Student: The target is a transglutaminase-like cysteine peptidase from Hyphomicrobiales: MKSTLYIGGVFMLAMVWLTGPALGFSRNMQTLGGTSQPIGHYNFCKLYPSECNYRTPDSAPMKLNKAAWNRMVSINAKVNRDIIPMTDQDVFGVEEFWAYPKAVGDCEDYVLLKQKLLMQMGFRASDLLITIVRQTDGSGHAVLTVRTDHGDFILDNMHDEVLLWSQTDYTFLKRQSSVNTGRWTKLQDSRATFVGSIRK

The starting binder is a nanobody: EVQLVESGGGLVQPGGSLRLSCAASGFFIFPFNVAWFRQAPGKEREFVAESGPFEILGYGASVVGRFTMSRDDSKNTVYLQMNSLRAEDTAVYYCAARASSRSSGDYDYWGQGTLVTVSS

Co-folded model of the target and the binder:
């Protein structure tokens, strides 16, 4: 029947729209509005003001291609390999000191270096967002979000695998604003609604 | 729950064609390499084809030139077009996925398989 062909187009569109969450936010995080800057990032911005005063119009995520994907993967693996994990207290004598690592650092330091190196390779600041998450044991952790038209991907000092944010075990709390590197935004992460998590 | 589900298997005559699909649910396939494997009764599992996020990575020697892999990330699905089918292509076909950023060969997710029978 000819209605099956226009319904076939509608079926194809409906199948496409129904194969993921109906409203499209499962690939990219949804923001909930401004929130407080982490104190370590505030102090980092005092040391490196130019890293925190970048502003850009709200723009679509970067168009991901093979070269960009390979750079994300290689920088994640390289920084993870080259920096020896230590807490800020072990290196600087204070908890939560954010700095570019030379050879030793903790999760925030990995994230800062990855952000810098990727920007030097042509990534936009609006697409490279420092992100605070909670681990399954309840502890805080910092990762780098790469915002793309294929979704938000996570560069993590604890894993060389580059996965979508929703494919990680973390709870996503807040991240840098895509329009102002000195500001932060709260994130929506209710996986019971979007990723088919089992109610506990 | 994470699943890979194969479909499109069936009975086909030698020289014929089939198109297999592997649909992912509970995760997006984009950051993954997705591969096809096959296993005939009483034989070892054999590599058939693998696709990365942006390119086809390779084909098994027994199928190169006859099989073509493709993927449609918007449908969260990969495909295996099998042409010029032969009796020795009779097997259960499995899809499997691993993160494309890993260098090791282990696959994290496996489908249940779909049977392809090539006989006159």
């Amino acid at each position: 029947m000819k209605s099956t062909l226009y319904i076939g187009g509608v079926f194809m569109l409906a199948m496409v729209w129904l194969t993921g969450p109906a409203l499209g936010f499962s690939r990219n995080m949804q923001t909930l509005g401004g929130t407080s800057q982490p104190i370590g990032h505030y102090n980092f911005c005092k040391l490196y003001p130019s890293e925190c005063n970048y502003r850009t119009p709200d723009s679509a995520p970067m168009k991901l291609n093979k070269a960009a994907w390979n750079r994300m993967v290689s920088i994640n693996a390289k920084v993870n390999r080259d920096i020896i994990p230590m807490t800020d207290q072990d290196v600087f004598g204070v908890e939560e000191f954010w700095a570019y690592p030379k050879a030793v650092g903790d999760c925030e330091d990995y994230v800062l270096l990855k952000q810098k190196l990727l920007m030097q390779m042509g990534f936009r600041a609006s697409d490279l967002l420092i992100t605070i998450v909670r681990q399954t044991d309840g502890s805080g952790h910092a990762v780098l979000t790469v915002r793309t038209d294929h979704g938000d991907f996570i560069l993590d000092n604890m894993h060389d695998e580059v996965l979508l944010w929703s494919q990680t075990d973390y709870t996503f709390l807040k991240r840098q604003s895509s329009v102002n590197t000195g500001r932060w935004t709260k994130l929506q992460d209710s996986r019971a609604t979007f990723v088919g998590s089992i109610r506990k | 729950e994470v699943q890979l589900v194969e479909s499109g298997g069936g009975l086909v005559q030698p020289g014929g064609s089939l198109r297999l699909s592997c649909a992912a649910s509970g995760f997006f396939i984009f950051p993954f390499n997705v591969a096809w494997f096959r296993q005939a009764p009483g034989k070892e599992r054999e590599f058939v084809a693998e696709s990365g996020p942006f390119e086809i990575l390779g084909y098994g020697a027994s199928v190169v030139g006859r099989f073509t892999m493709s993927r449609d990330d918007s449908k969260n699905t990969v495909y295996l077009q099998m042409n010029s089918l032969r009796a020795e292509d009779t097997a259960v076909y499995y899809c499997a996925a691993r993160a494309s950023s890993r260098s090791s060969g282990d696959y994290d997710y496996w489908g249940q398989g779909t049977l392809v029978t090539v006989s006159s």

How does it sit on the target?

Tutor: Every structure and binding effect we discuss is a computational prediction, not a measurement. Numbering runs sequentially along each chain, without an antibody scheme.

In the binder's CDR1 loop, F30 and P31 cover the target's W69 and F153, while F28 lies against the target's S26, R27 and L164. In CDR2, F54 also meets target W69, and E55 forms a salt bridge with target K66. CDR3 gathers around the target's acidic E161.

Student: Does changing the binder's F54 to methionine, F54M, weaken or strengthen binding?

Tutor: Neither; predicted binding is about steady, so the starting design remains the current lead. Methionine meets the same target residues as phenylalanine, L64, N65, K66 and W69, though some CDR3 contacts rearrange. A flexible hydrophobic chain apparently can stand in for the ring.

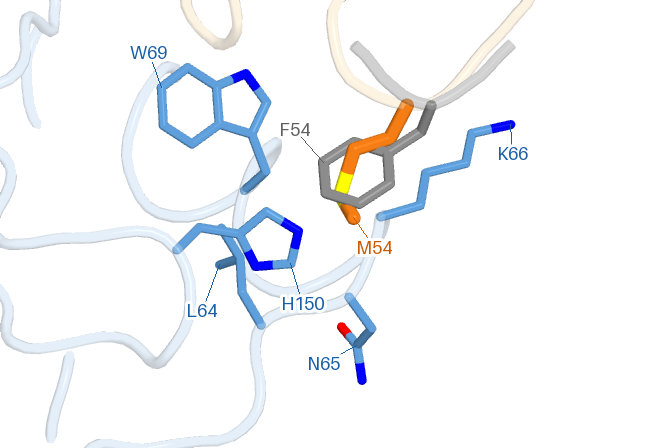
F54M is shown with the old side chain gray, the new one orange, and target L64, N65, K66 and W69 blue. The close-ups each come from a single predicted structure, whose polar contacts are dashed; the text follows the consensus of the predictions, so the two can differ.

Student: Would P31W be worth keeping?

Tutor: No, predicted binding declines sharply. Proline fits against the target's W69 and F153, whereas the tryptophan variant cannot be placed reliably. There may be too little room for its large rings, or CDR1 may need proline's rigidity.

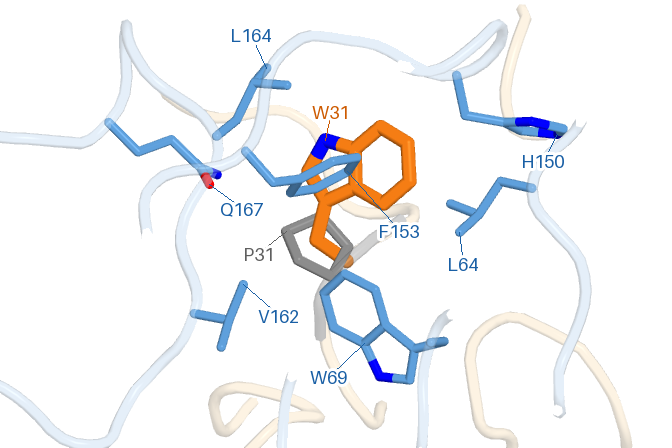
P31W is shown with target W69, F153 and V162.

Student: Does F28Y leave binding unchanged?

Tutor: No, predicted binding goes up, and this becomes the current lead. Tyrosine gives up packing with target S26 but keeps R27 and L164, along with its backbone hydrogen bond to target Q167. It adds a hydrogen bond to R27, suggesting that a ring with a polar tip suits this partly polar patch. Elsewhere, binder P53 reaches target W69, and binder R102 loses its salt bridge to target E161.

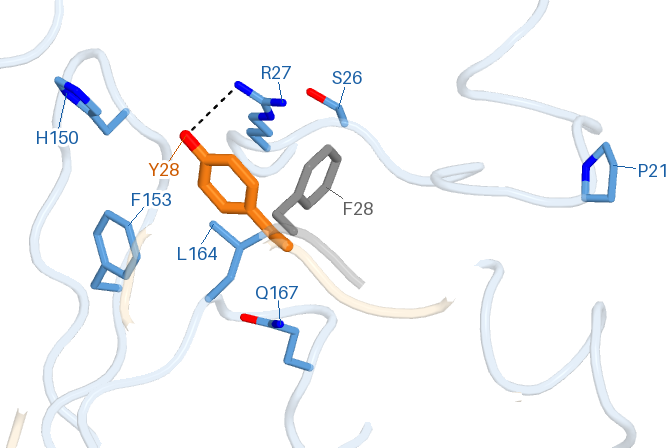
F28Y is shown with target S26, R27, L164 and Q167.

Student: From there, does Y28M weaken or strengthen binding?

Tutor: It weakens predicted binding, so tyrosine stays. Methionine still lies against the target's R27 and L164, but the hydrogen bond to R27 disappears and the binder shifts. Hydrophobic bulk alone seems insufficient here.

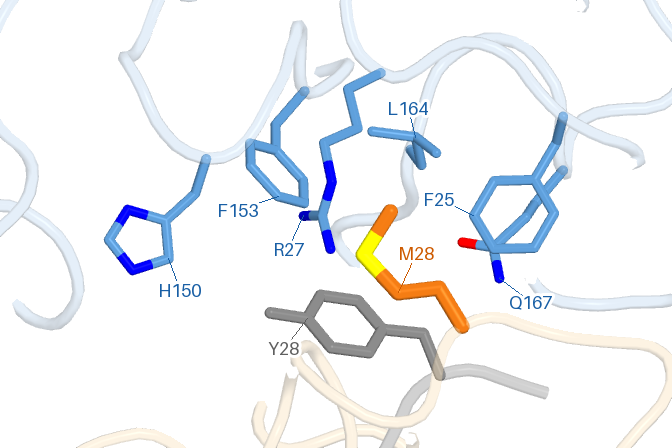
Y28M is shown with target R27, L164 and Q167.

Student: Would F27Y and Y28Q together be worth keeping?

Tutor: No, predicted binding falls steeply. In the current lead, F27 only grazes target Q167, while Y28 engages target R27 and L164. The variant has no dependable placement, so its contacts are unknown. Losing the ring at 28 is a plausible cause, but this step cannot separate the two changes.

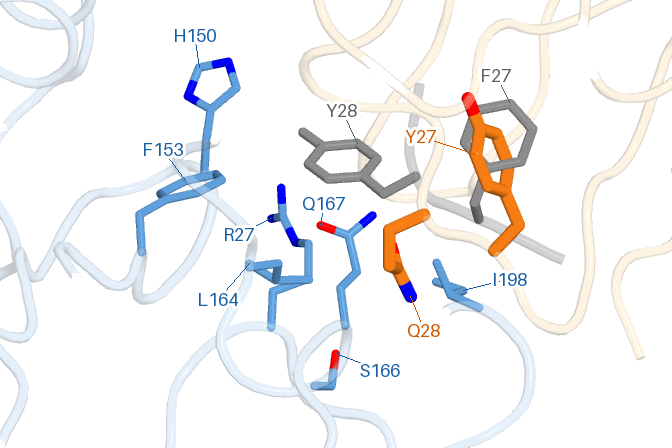
F27Y and Y28Q are shown with target R27, L164 and Q167.

Student: Does Y28V leave binding unchanged?

Tutor: No, modelled binding goes down. Valine keeps target L164 and picks up F25, but loses both packing and hydrogen bonding with R27 as the binder moves. A short, branched side chain probably cannot span the surface that a ring covers.

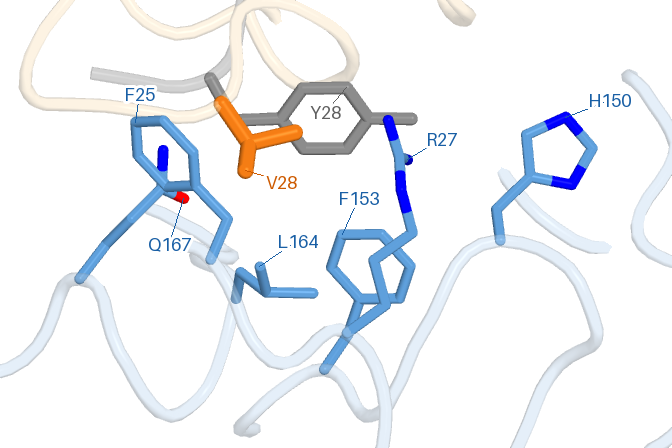
Y28V is shown with target F25, R27 and L164.

Student: Does F30S weaken or strengthen binding?

Tutor: It greatly weakens predicted binding. Phenylalanine sits among the target's L64, W69, H150 and F153, and with serine no trustworthy arrangement emerges. A small polar residue would likely leave that largely hydrophobic patch unfilled.

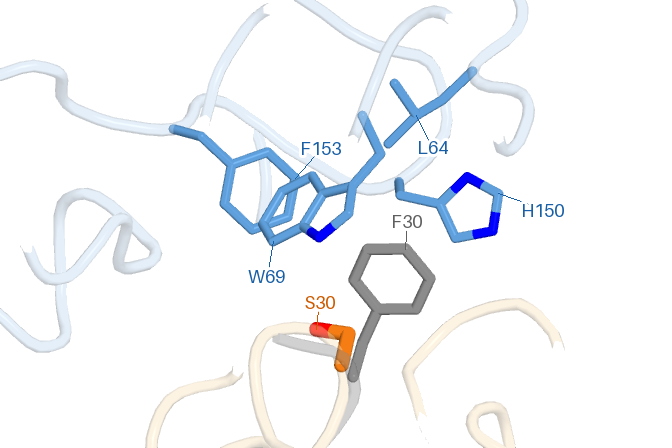
F30S, laid onto the earlier design's pose, is shown with target L64, W69, H150 and F153.

Student: Would A99H, in CDR3, be worth keeping?

Tutor: Yes, predicted binding improves greatly, and the current lead now carries F28Y and A99H. Alanine touches only target E161. Histidine keeps that contact, reaches target V162 and hydrogen-bonds to its backbone. Its ring appears to offer both packing surface and a well-placed polar nitrogen.

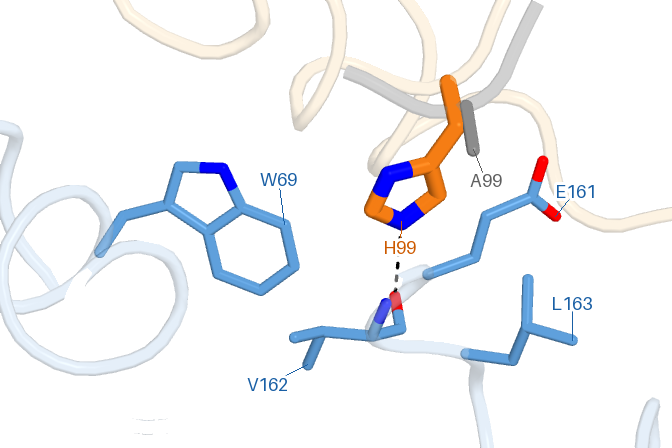
A99H is shown with target E161, V162 and L163.

Student: Does F54N leave binding unchanged?

Tutor: No, predicted binding drops sharply. Asparagine hydrogen-bonds to the backbone of target L64 but loses the ring's packing against L64 and W69. Binder F32 also leaves target L163. Since methionine is tolerated at 54, hydrophobic coverage seems to matter more than the added bond.

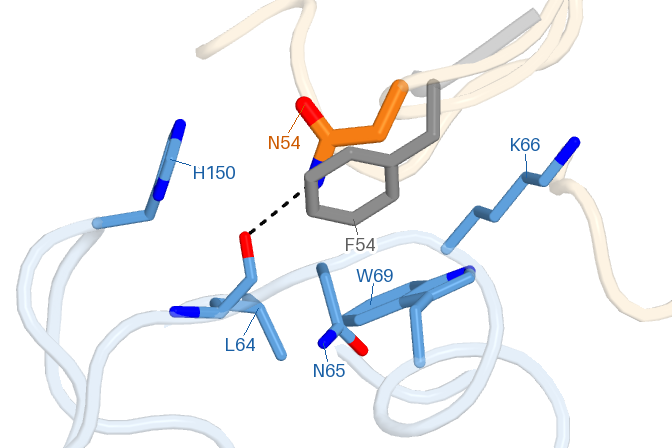
F54N is shown with target L64, N65, K66 and W69.

Student: Does E55K weaken or strengthen binding?

Tutor: It weakens computed binding by a wide margin. Glutamate's salt bridge with target K66 gives way to two neighbouring positive charges, and the binder shifts. Repulsion in place of attraction is the likely explanation.

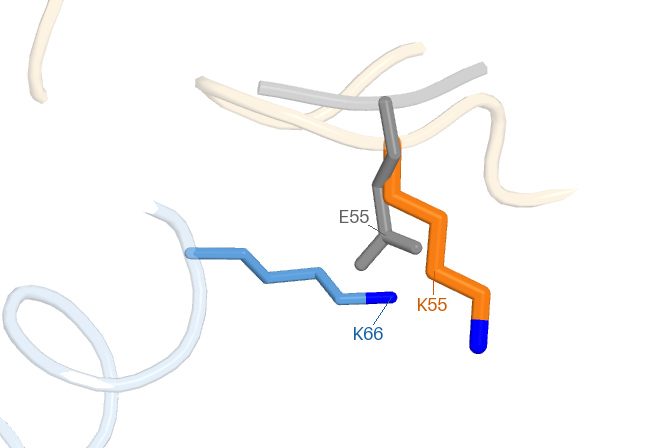
E55K is shown with target K66.

Student: Would R102F be worth adopting?

Tutor: No, predicted binding declines. In the current lead, this CDR3 arginine only brushes target E161, whereas phenylalanine rests against it. Closer contact need not help: a nonpolar ring is probably a poorer neighbour for an acid than even a loosely held positive charge.

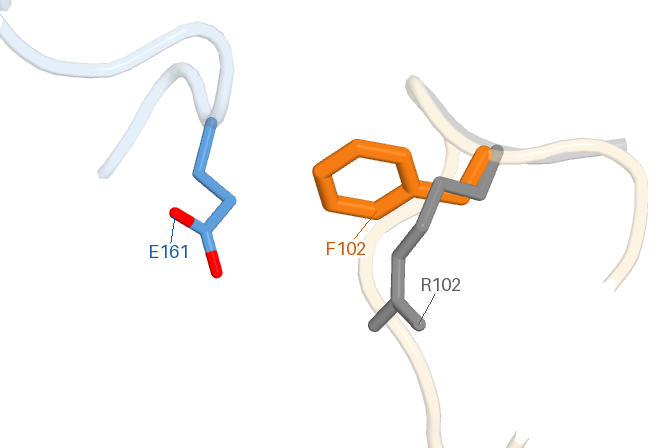
R102F is shown with target E161.

Student: Does P31N leave binding unchanged?

Tutor: No, predicted binding goes down a long way. Asparagine keeps proline's contacts with target W69 and F153, and even adds hydrogen bonds to target Q167 and the V162 backbone. However, binder Y28, which by now lies against target F25 and F153 and bonds to the H150 backbone, loses those contacts while regaining its bond to R27. Proline may hold CDR1 in a shape that serves its neighbours.

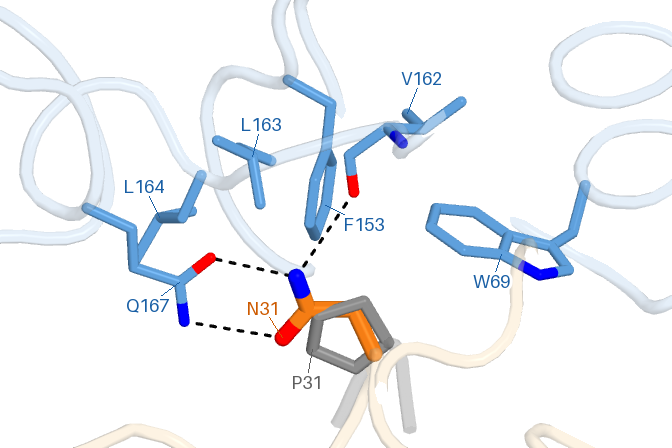
P31N is shown with target W69, F153, V162 and Q167.

Student: Do E55D and R102L together weaken or strengthen binding?

Tutor: They weaken predicted binding. Aspartate preserves the salt bridge with target K66, and leucine settles against target E161. Meanwhile, binder Y28 loses target F25 and F153, and binder F30 loses target W69. The shorter acid may tug the binder out of place, or the lost positive charge may matter; neither change is tested alone.

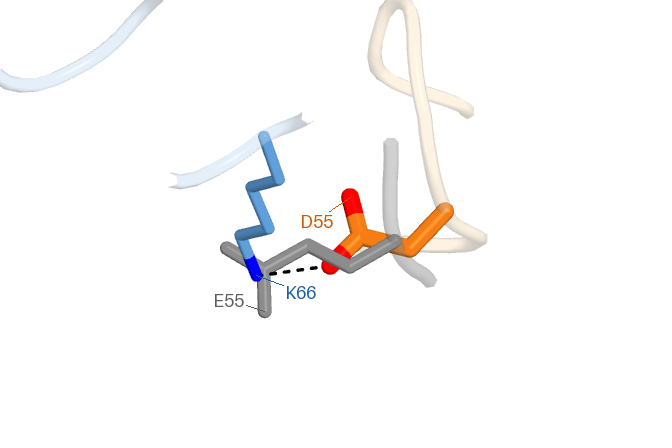
E55D is shown with target K66.

Student: Would F27I with F30L be worth keeping?

Tutor: Yes, predicted binding improves, and both join the current lead. Isoleucine at 27, like phenylalanine, only skims target F25 and Q167. Leucine at 30 retains target L64, W69, H150 and F153, and binder F54 now reaches H150 too. Leucine may allow a snugger fit, but such similar contacts do not reveal which change helps.

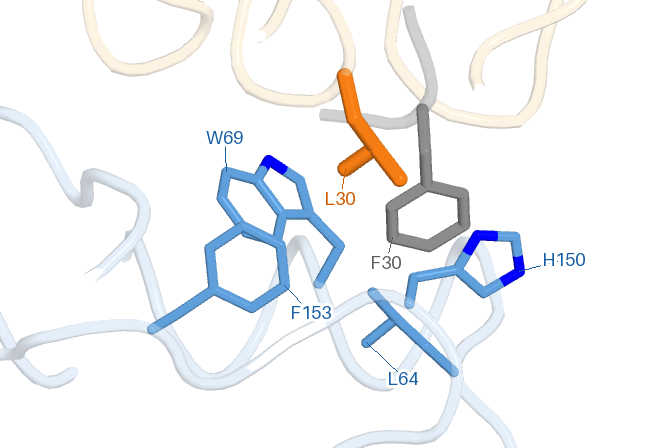
F30L is shown with target L64, W69, H150 and F153.

Student: Does Y28G leave binding unchanged?

Tutor: No, modelled binding falls sharply. Tyrosine covers the target's F25, R27, F153 and L164 and bonds to the H150 backbone, while glycine merely grazes Q167. Binder P31 also loses target F153. Removing the side chain probably both empties the site and loosens the loop.

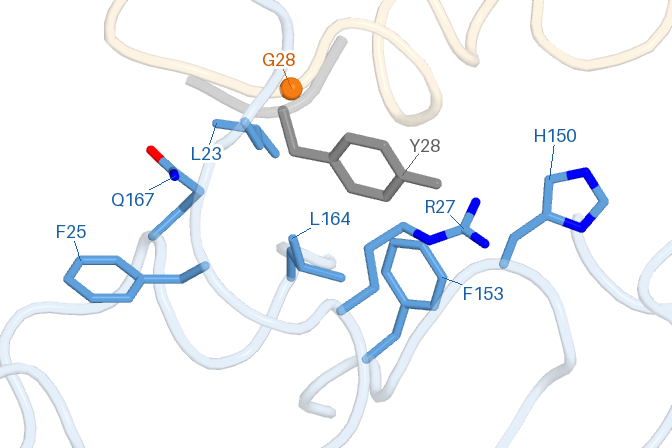
Y28G is shown with target F25, R27, H150, F153 and L164.

Student: Does H99Q weaken or strengthen binding?

Tutor: It greatly weakens predicted binding. Glutamine keeps target E161 but loses histidine's packing and hydrogen bond with V162. The binder's Y28 and F32 lose contacts as well. The ability to hydrogen-bond seems insufficient without the ring's geometry.

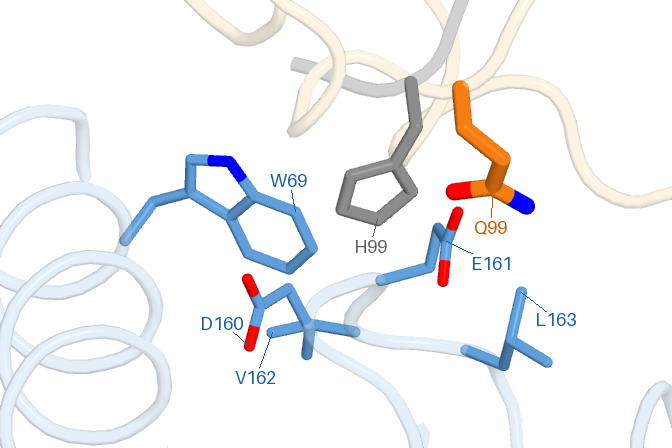
H99Q is shown with target E161, V162 and L163.

Student: Would I27F with H99A be worth keeping?

Tutor: No, predicted binding declines steeply. Position 27 stays at the fringe, while alanine at 99 keeps target E161 but loses V162, and the binder shifts. The earlier step with A99H alone points to histidine's loss as the main cause, though I27F may contribute.

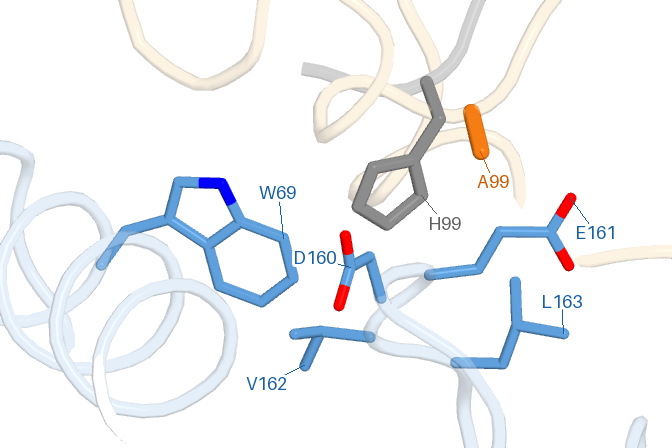
H99A is shown with target D160, E161 and V162.

Student: Which design comes out best overall?

Tutor: The one carrying F27I, F28Y, F30L and A99H: EVQLVESGGGLVQPGGSLRLSCAASGIYILPFNVAWFRQAPGKEREFVAESGPFEILGYGASVVGRFTMSRDDSKNTVYLQMNSLRAEDTAVYYCAARHSSRSSGDYDYWGQGTLVTVSS

Its predicted binding is far better than the starting design's, and its interface is modelled with confidence.

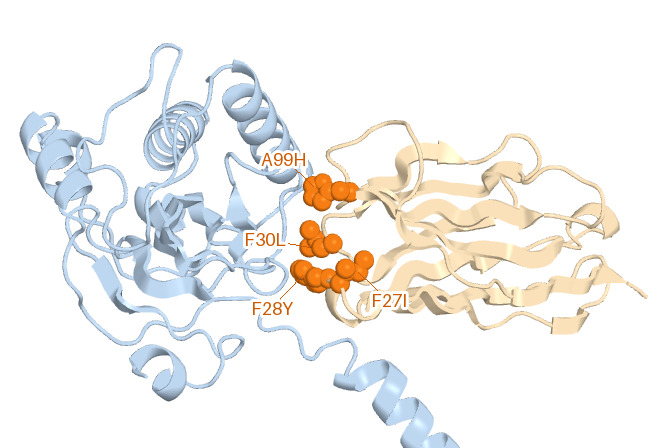
The whole final complex is shown with the target pale blue, the binder pale orange and the side chains that differ from the start as orange spheres.

Student: So what does this target want from a binder?

Tutor: The predictions favor hydrophobic cover over the target's L64, W69 and F153. The binder supplies it with leucine or phenylalanine at 30, proline at 31, and phenylalanine or methionine at 54. Binder position 28 does best with an aromatic ring, preferably tyrosine, and 99 with a histidine that reaches the backbone of target V162. Isoleucine at 27 is peripheral, and its own contribution is uncertain.

They also favor complementary charges: glutamate at 55 opposite target K66, and arginine at 102 near target E161. They argue against small polar residues at 30 or 54, tryptophan or asparagine at 31, losing the ring at 28 or 99, a positive charge at 55, and a hydrophobic residue at 102. Extra hydrogen bonds appear to be a poor trade when they cost the hydrophobic packing at the heart of this interface.